The binder covers a surface of its target, a DUF2262 domain-containing protein from Bacteroidales, that runs from a largely hydrophobic N-terminal helix across a tryptophan-bearing loop to strands that mix aromatic and charged side chains. The binder is an 87-residue miniprotein.

Target sequence: MNHIKKLAIALLGRKREYAIKGLGVFHSKVCDWWPNERCGWWCTLQLPSYSAETVIWLDGDTSAPLPRQILDLQVLLENWKSVNERVGSRLPDESRLAHKEEIYASWQNRFYPEEIKLSEKYNNSWEITFTTYDLDYSFSFIWKNNTIQNLILDH

Starting binder: MRRVKTFDALGFRVVVERRGAIRYDVKVYNEDGELVAEKGPDPDPGEDYKLVEVEDENGEEVAVVAVDVFPRKALVVSESATEPHDL

Structure prediction before any mutation:
Amino acid sequence: MNHIKKLAIALLGRKREYAIKGLGVFHSKVCDWWPNERCGWWCTLQLPSYSAETVIWLDGDTSAPLPRQILDLQVLLENWKSVNERVGSRLPDESRLAHKEEIYASWQNRFYPEEIKLSEKYNNSWEITFTTYDLDYSFSFIWKNNTIQNLILDH
Amino acid sequence: MRRVKTFDALGFRVVVERRGAIRYDVKVYNEDGELVAEKGPDPDPGEDYKLVEVEDENGEEVAVVAVDVFPRKALVVSESATEPHDL
């Protein structure tokens, strides 16, 4: 009986860590009894100018994230200013067309990048989600070739 | 982006609502439709999972619903059985 909790923890799998200089520690779990179609890795990072952490997902094997995706992530973060610029150029018009300007007009002060992951639909691209700090409102888009695609509000 | 997953396991109905990338609200209902446990939305302190303990009327633990942010799965565990579910 006192063992159900311990059993549950054990069945969740064995923890793995992978430290990446300049980024931090990525985490994964390997579950011997659960089919692993993908071995994913995640970390949290505090990006400049935000007051909440960003969750980042990479693909990998049981020992590490994929080296190419690590490099691609570093490029994305180094160019984060471009992401903000493109959001600023697109979001006002999209929010006006959706009649949601009251929510999104001050997006830089209300929203933070909550999740960054590789897109399942589009090769060599990121799916990025911004959300308000209370998680009530969000917008998401595909980041590819330094452009925003498929911008979705309050997703 | 909010998604709701509902499943039945070991005599319980489990409702998991994704509130964020690693944040899930979990509610557990018995066969009579009564809410018997809930937890959310943050992972347990210092962990990358959330354990929702289900107790009987005497306060004894009869099951645990474990929700794991990675690889986004749930386990319903009792002394005698385990049922995994993708989230």

All structures and binding effects here are model predictions, and experiments might show otherwise. Each mutant is compared with the template, the best design so far, and every mutation is in the binder.

What does I22L+R23L do? Predicted binding stays about the same, so the template stands. Leu22 settles against target Val55, while Leu23 only grazes target Leu135, where arginine's longer chain rested. Contacts with target Trp33 also fade, so gains and losses may cancel.

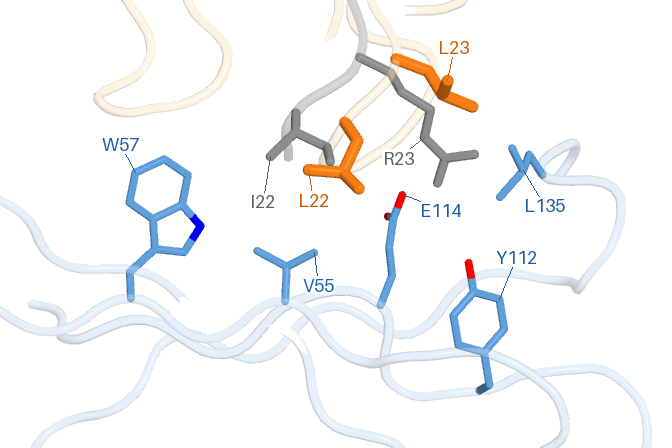
I22L+R23L near target Val55 and Leu135, with old side chains gray, new ones orange and target residues blue. The close-ups each come from a single predicted structure, whose polar contacts are dashed; some don't hold up in repeat predictions, and the text doesn't count them.

How does P71R fare? It is predicted to boost binding and becomes the template. Proline made no lasting contact, whereas arginine hydrogen-bonds to the backbone of target Leu12 and lies against target Lys29 and Trp34. Its reach and hydrogen-bond donors probably outweigh any repulsion from the lysine.

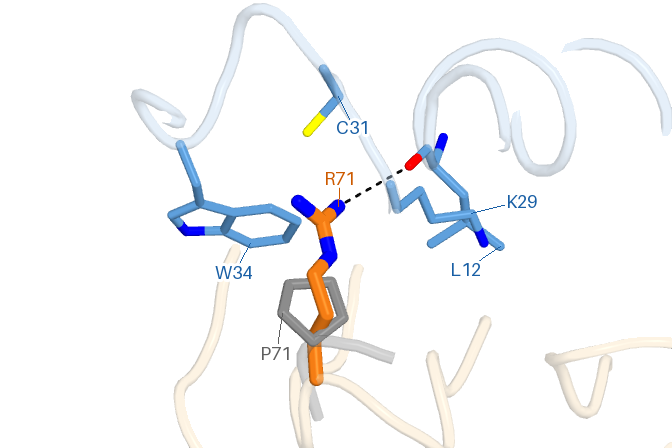
P71R with target Leu12, Lys29 and Trp34.

What about G20F+R23V+D48H+E53A? This mutant is expected to hurt binding badly. Phe20 gains a patch around target Leu135, but binder position 23 loses its hydrogen bond to target Tyr112. Removing the two acids also breaks salt bridges to target Lys29 and Lys5. The polar losses may outweigh the added packing, though no single mutation can be blamed.

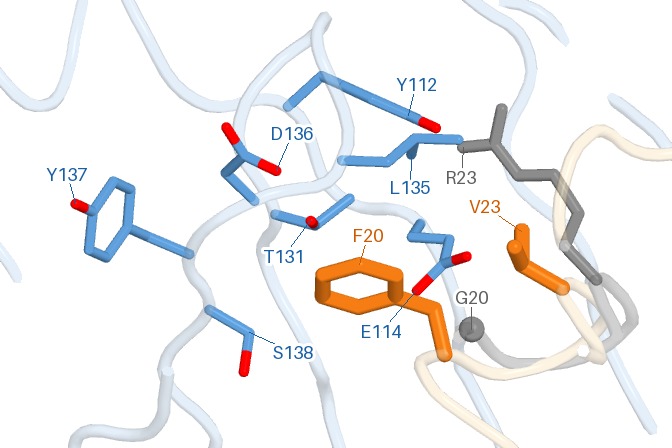
G20F and R23V near target Tyr112, Glu114 and Leu135.

Does E61H make a difference? Binding is predicted to change little, and the template stays. Glutamate touches target Asn2 and Ile4; histidine gives up the isoleucine but hydrogen-bonds to the asparagine, apparently an even trade.

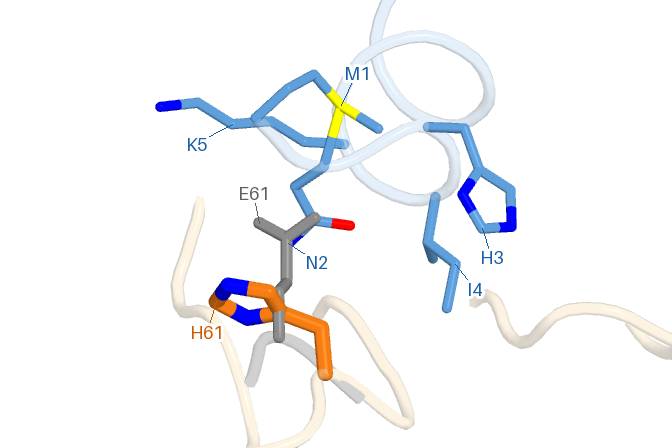
E61H beside target Asn2 and Ile4.

What happens with D68N+R71N? It is predicted to diminish binding sharply. Neutral Asn68 cannot keep the salt bridge to target Lys29. The short Asn71 bonds to that lysine's backbone but loses arginine's contacts with target Leu12 and Trp34. Either loss could matter.

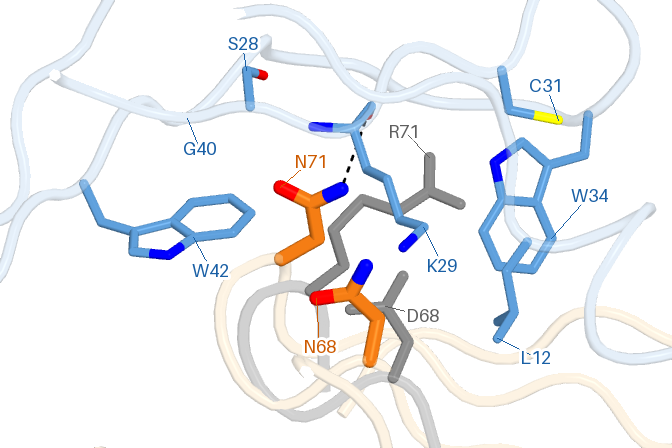
D68N+R71N with target Leu12, Lys29 and Trp34.

Where does R19V+A21K+Y49F+A63L lead? A large drop in binding is expected. Val19 loses a salt bridge to target Asp136, and Lys21 lacks alanine's backbone hydrogen bond to target Glu114 and its contact with target Glu115. Phe49 keeps tyrosine's partners, and Leu63 remains marginal. Crowding at binder position 21 is one possible cause.

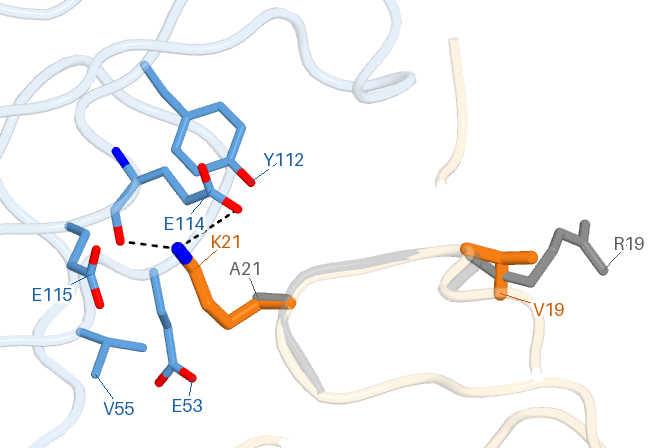
A21K and R19V near target Val55, Glu114 and Glu115, with the old binder laid onto the new pose.

What follows from F70L? It is predicted to diminish binding greatly. Phenylalanine spans target Trp42, Thr44, Val55 and Trp57. Leucine keeps the tryptophans and picks up target Lys29, but loses the threonine and valine, suggesting that this broad patch needs a ring to cover it.

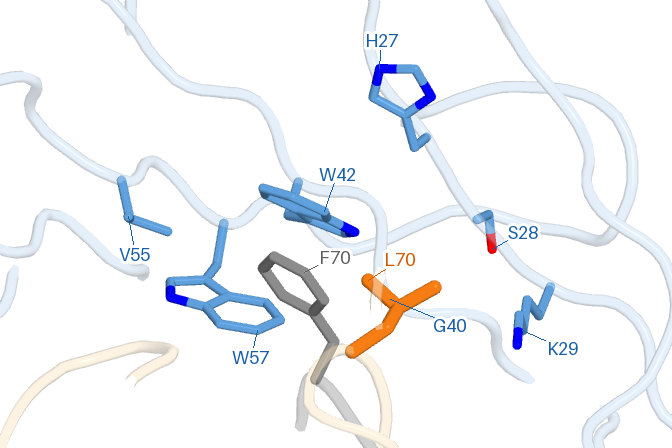
F70L with target Lys29, Trp42, Val55 and Trp57.

And R19L? The predicted effect is negligible, leaving the template in place. The salt bridge to target Asp136 disappears and leucine only skims target Leu135, so this ion pair seems dispensable.

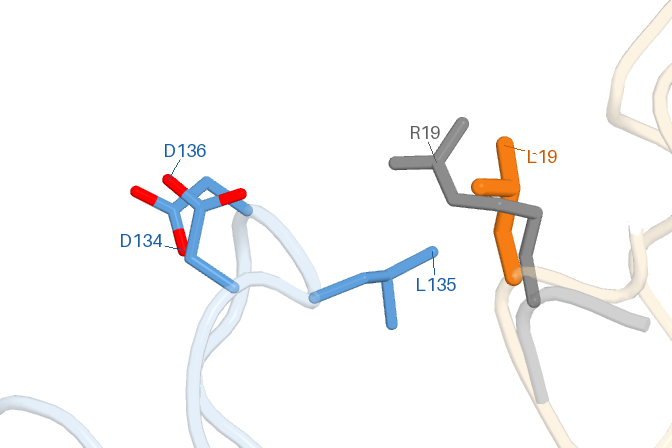
R19L near target Leu135 and Asp136.

How does R19Q+K73H compare? It is expected to hurt binding. Gln19 loses the same bridge, while His73 touches target Trp34 as lysine did, and binder Phe70 slips off target Trp57. Since leucine was tolerated at 19, suspicion falls on the histidine, but the pair leaves this unproven.

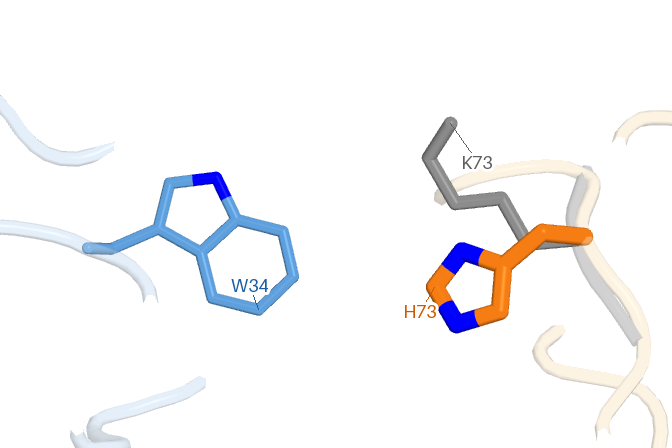
K73H beside target Trp34, with the old binder laid onto the new pose.

What comes of F70Y+K73F? The pair is expected to help binding, and both mutations enter the template. Phe73 keeps target Trp34 and adds target Leu12, hydrophobic partners that suit a nonpolar ring. Tyr70 holds target Trp42 and Val55, though no longer Thr44 or Trp57, and binder Asp68 loses its bridge to target Lys29. The credit cannot be divided from this mutant.

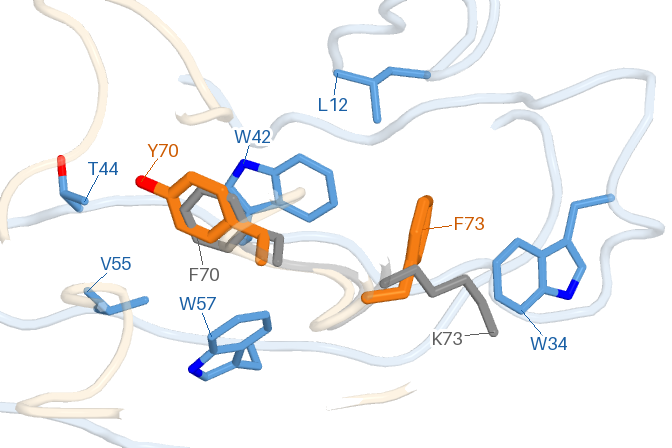
F70Y+K73F among target Leu12, Trp34, Trp42 and Val55.

What is the effect of R3K+D32A+V77R+P84V? It is predicted to boost binding, and all four are carried forward. Binder positions 3 and 32 stay off the target. Arg77 keeps only target Ile4 and Leu7 of valine's helix contacts, and Val84 keeps target Trp33 but not Trp34. These local changes do not explain the gain. It may come from a subtle resettling, as binder Ala21 and Ile22 now reach target Trp57 and binder Glu53 bonds to target Asn2.

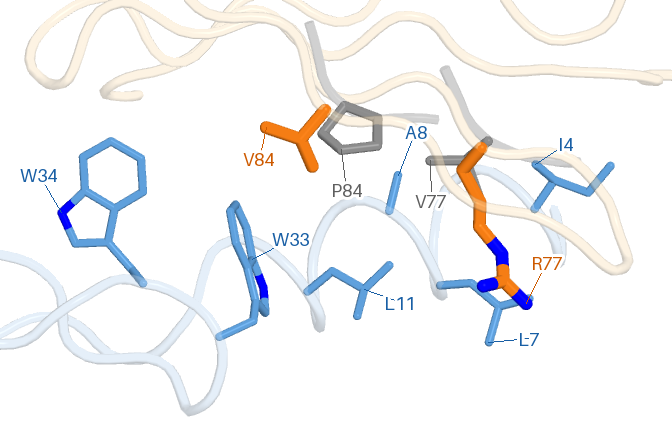
V77R and P84V with target Ile4, Leu7, Trp33 and Trp34.

How does the template respond to A21H+E47Y+E61H+R72N? The mutant is expected to hurt binding severely. Asn72 loses arginine's packing on target Trp57 and its salt bridge to target Glu115, and His21 leaves both residues too. His61 gives up bonds to the target helix backbone, while Tyr47 touches nothing steadily. E61H was neutral on an earlier template, which points tentatively to binder positions 21 and 72.

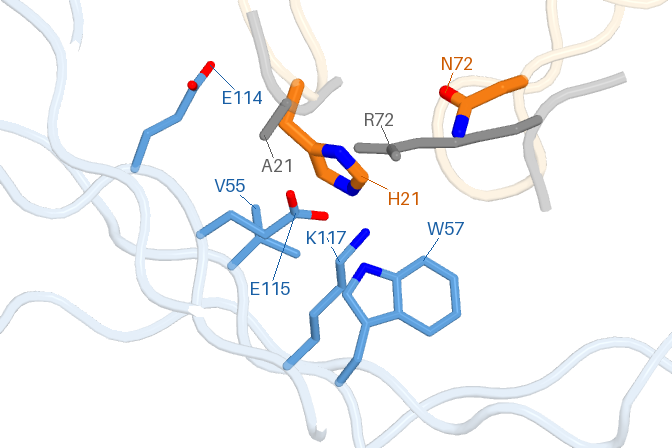
A21H and R72N near target Trp57, Glu114 and Glu115.

What does R72F+E79L bring? Predicted binding falls steeply, and the binder shifts on the target. Phe72 still meets target Trp57 but cannot pair with target Glu115, and Leu79 loses a hydrogen bond to target His3. New salt bridges from binder Arg18 and Arg19 apparently fail to make up for the lost polar anchors.

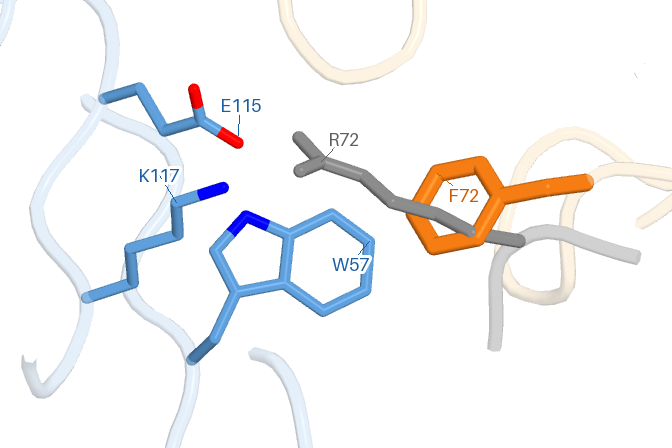
R72F with target Trp57, Glu115 and Lys117.

Does R23M+D42R change anything? It is predicted to diminish binding. Met23 rests on target Leu135 as arginine did, and binder position 42 stays out of contact. Binder Ile22 leaves target Trp57 and binder Tyr70 leaves target Thr44, but the contacts give no clear cause.

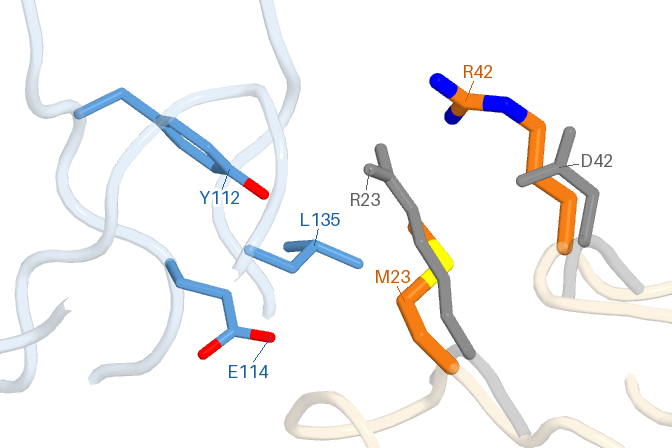
R23M+D42R, with target Tyr112, Glu114 and Leu135 drawn.

What does Y70F do on this template? It is expected to hurt binding greatly. Here tyrosine covers target Trp42, Thr44, Val55 and Trp57, and its backbone hydrogen-bonds to Trp57. Phenylalanine moves toward target His27 and Cys43, leaving Val55 and Trp57, while binder Ala21 loses target Trp57 and Glu114. Only a hydroxyl is removed, so that group probably helps seat the ring in this setting.

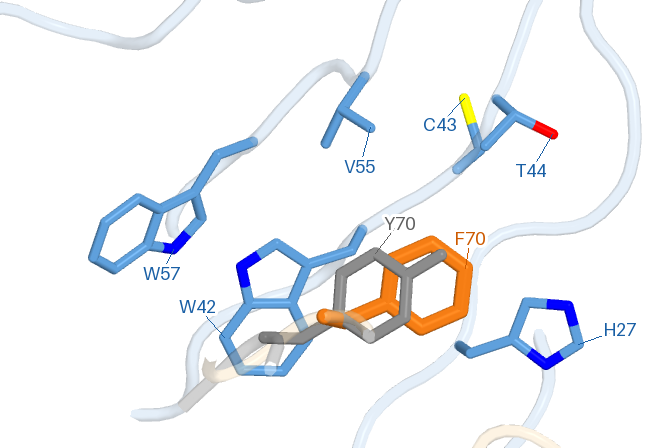
Y70F with target His27, Trp42, Val55 and Trp57.

What about D68N alone? It is predicted to diminish binding sharply. Both side chains only brush target Leu12 and Lys29, so direct contacts do not explain the result. Binder Ala21 and Ile22 lose target Trp57, as does the backbone bond from binder Tyr70. Perhaps the negative charge steadies the adjacent loop amid nearby positive charges.

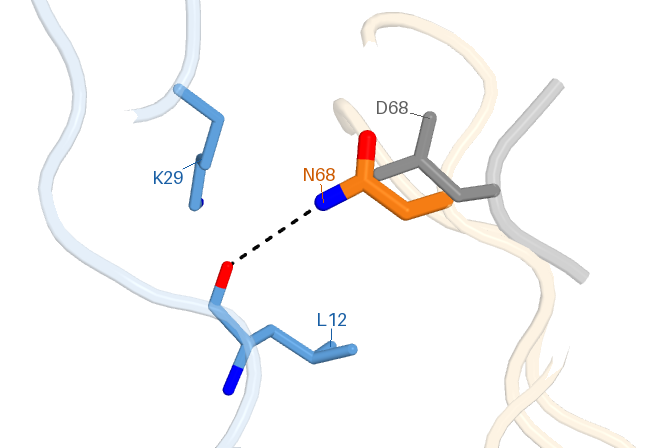
D68N beside target Leu12 and Lys29.

The best design overall carries R3K+D32A+F70Y+P71R+K73F+V77R+P84V. It is predicted to bind far better than the starting binder, and its interface is modelled with confidence.

Final binder: MRKVKTFDALGFRVVVERRGAIRYDVKVYNEAGELVAEKGPDPDPGEDYKLVEVEDENGEEVAVVAVDVYRRFALVRSESATEVHDL

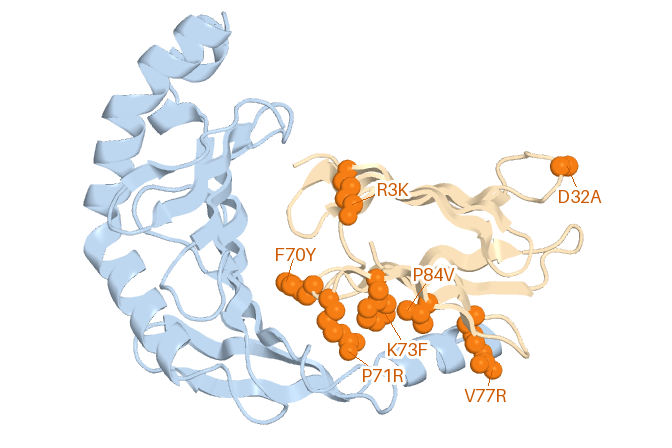
The final complex, target pale blue and binder pale orange, with side chains that differ from the start as orange spheres.

The predictions favor an interface centered on binder positions 70 to 73. Tyrosine at 70 covers the target's Trp42 and Trp57 patch, and arginine at 71 reaches the backbone of target Leu12. Arginine at 72 joins target Trp57 and Glu115, while phenylalanine at 73 meets target Leu12, Trp33 and Trp34. The support for 72 and 73 comes only from combined mutations.

Around this core, the models favor aspartate at binder position 68 and, less certainly, a small residue at 21 and acids at 48 and 53 facing target Lys29 and Lys5. Binder Tyr49, Leu51, Val64 and Leu75 supply hydrophobic cover for the target helix, while positions 19 and 61 show some tolerance. The predictions argue against removing the ring or hydroxyl at 70, neutralizing 68, and combinations that enlarge 21 or replace the arginine at 71 or 72.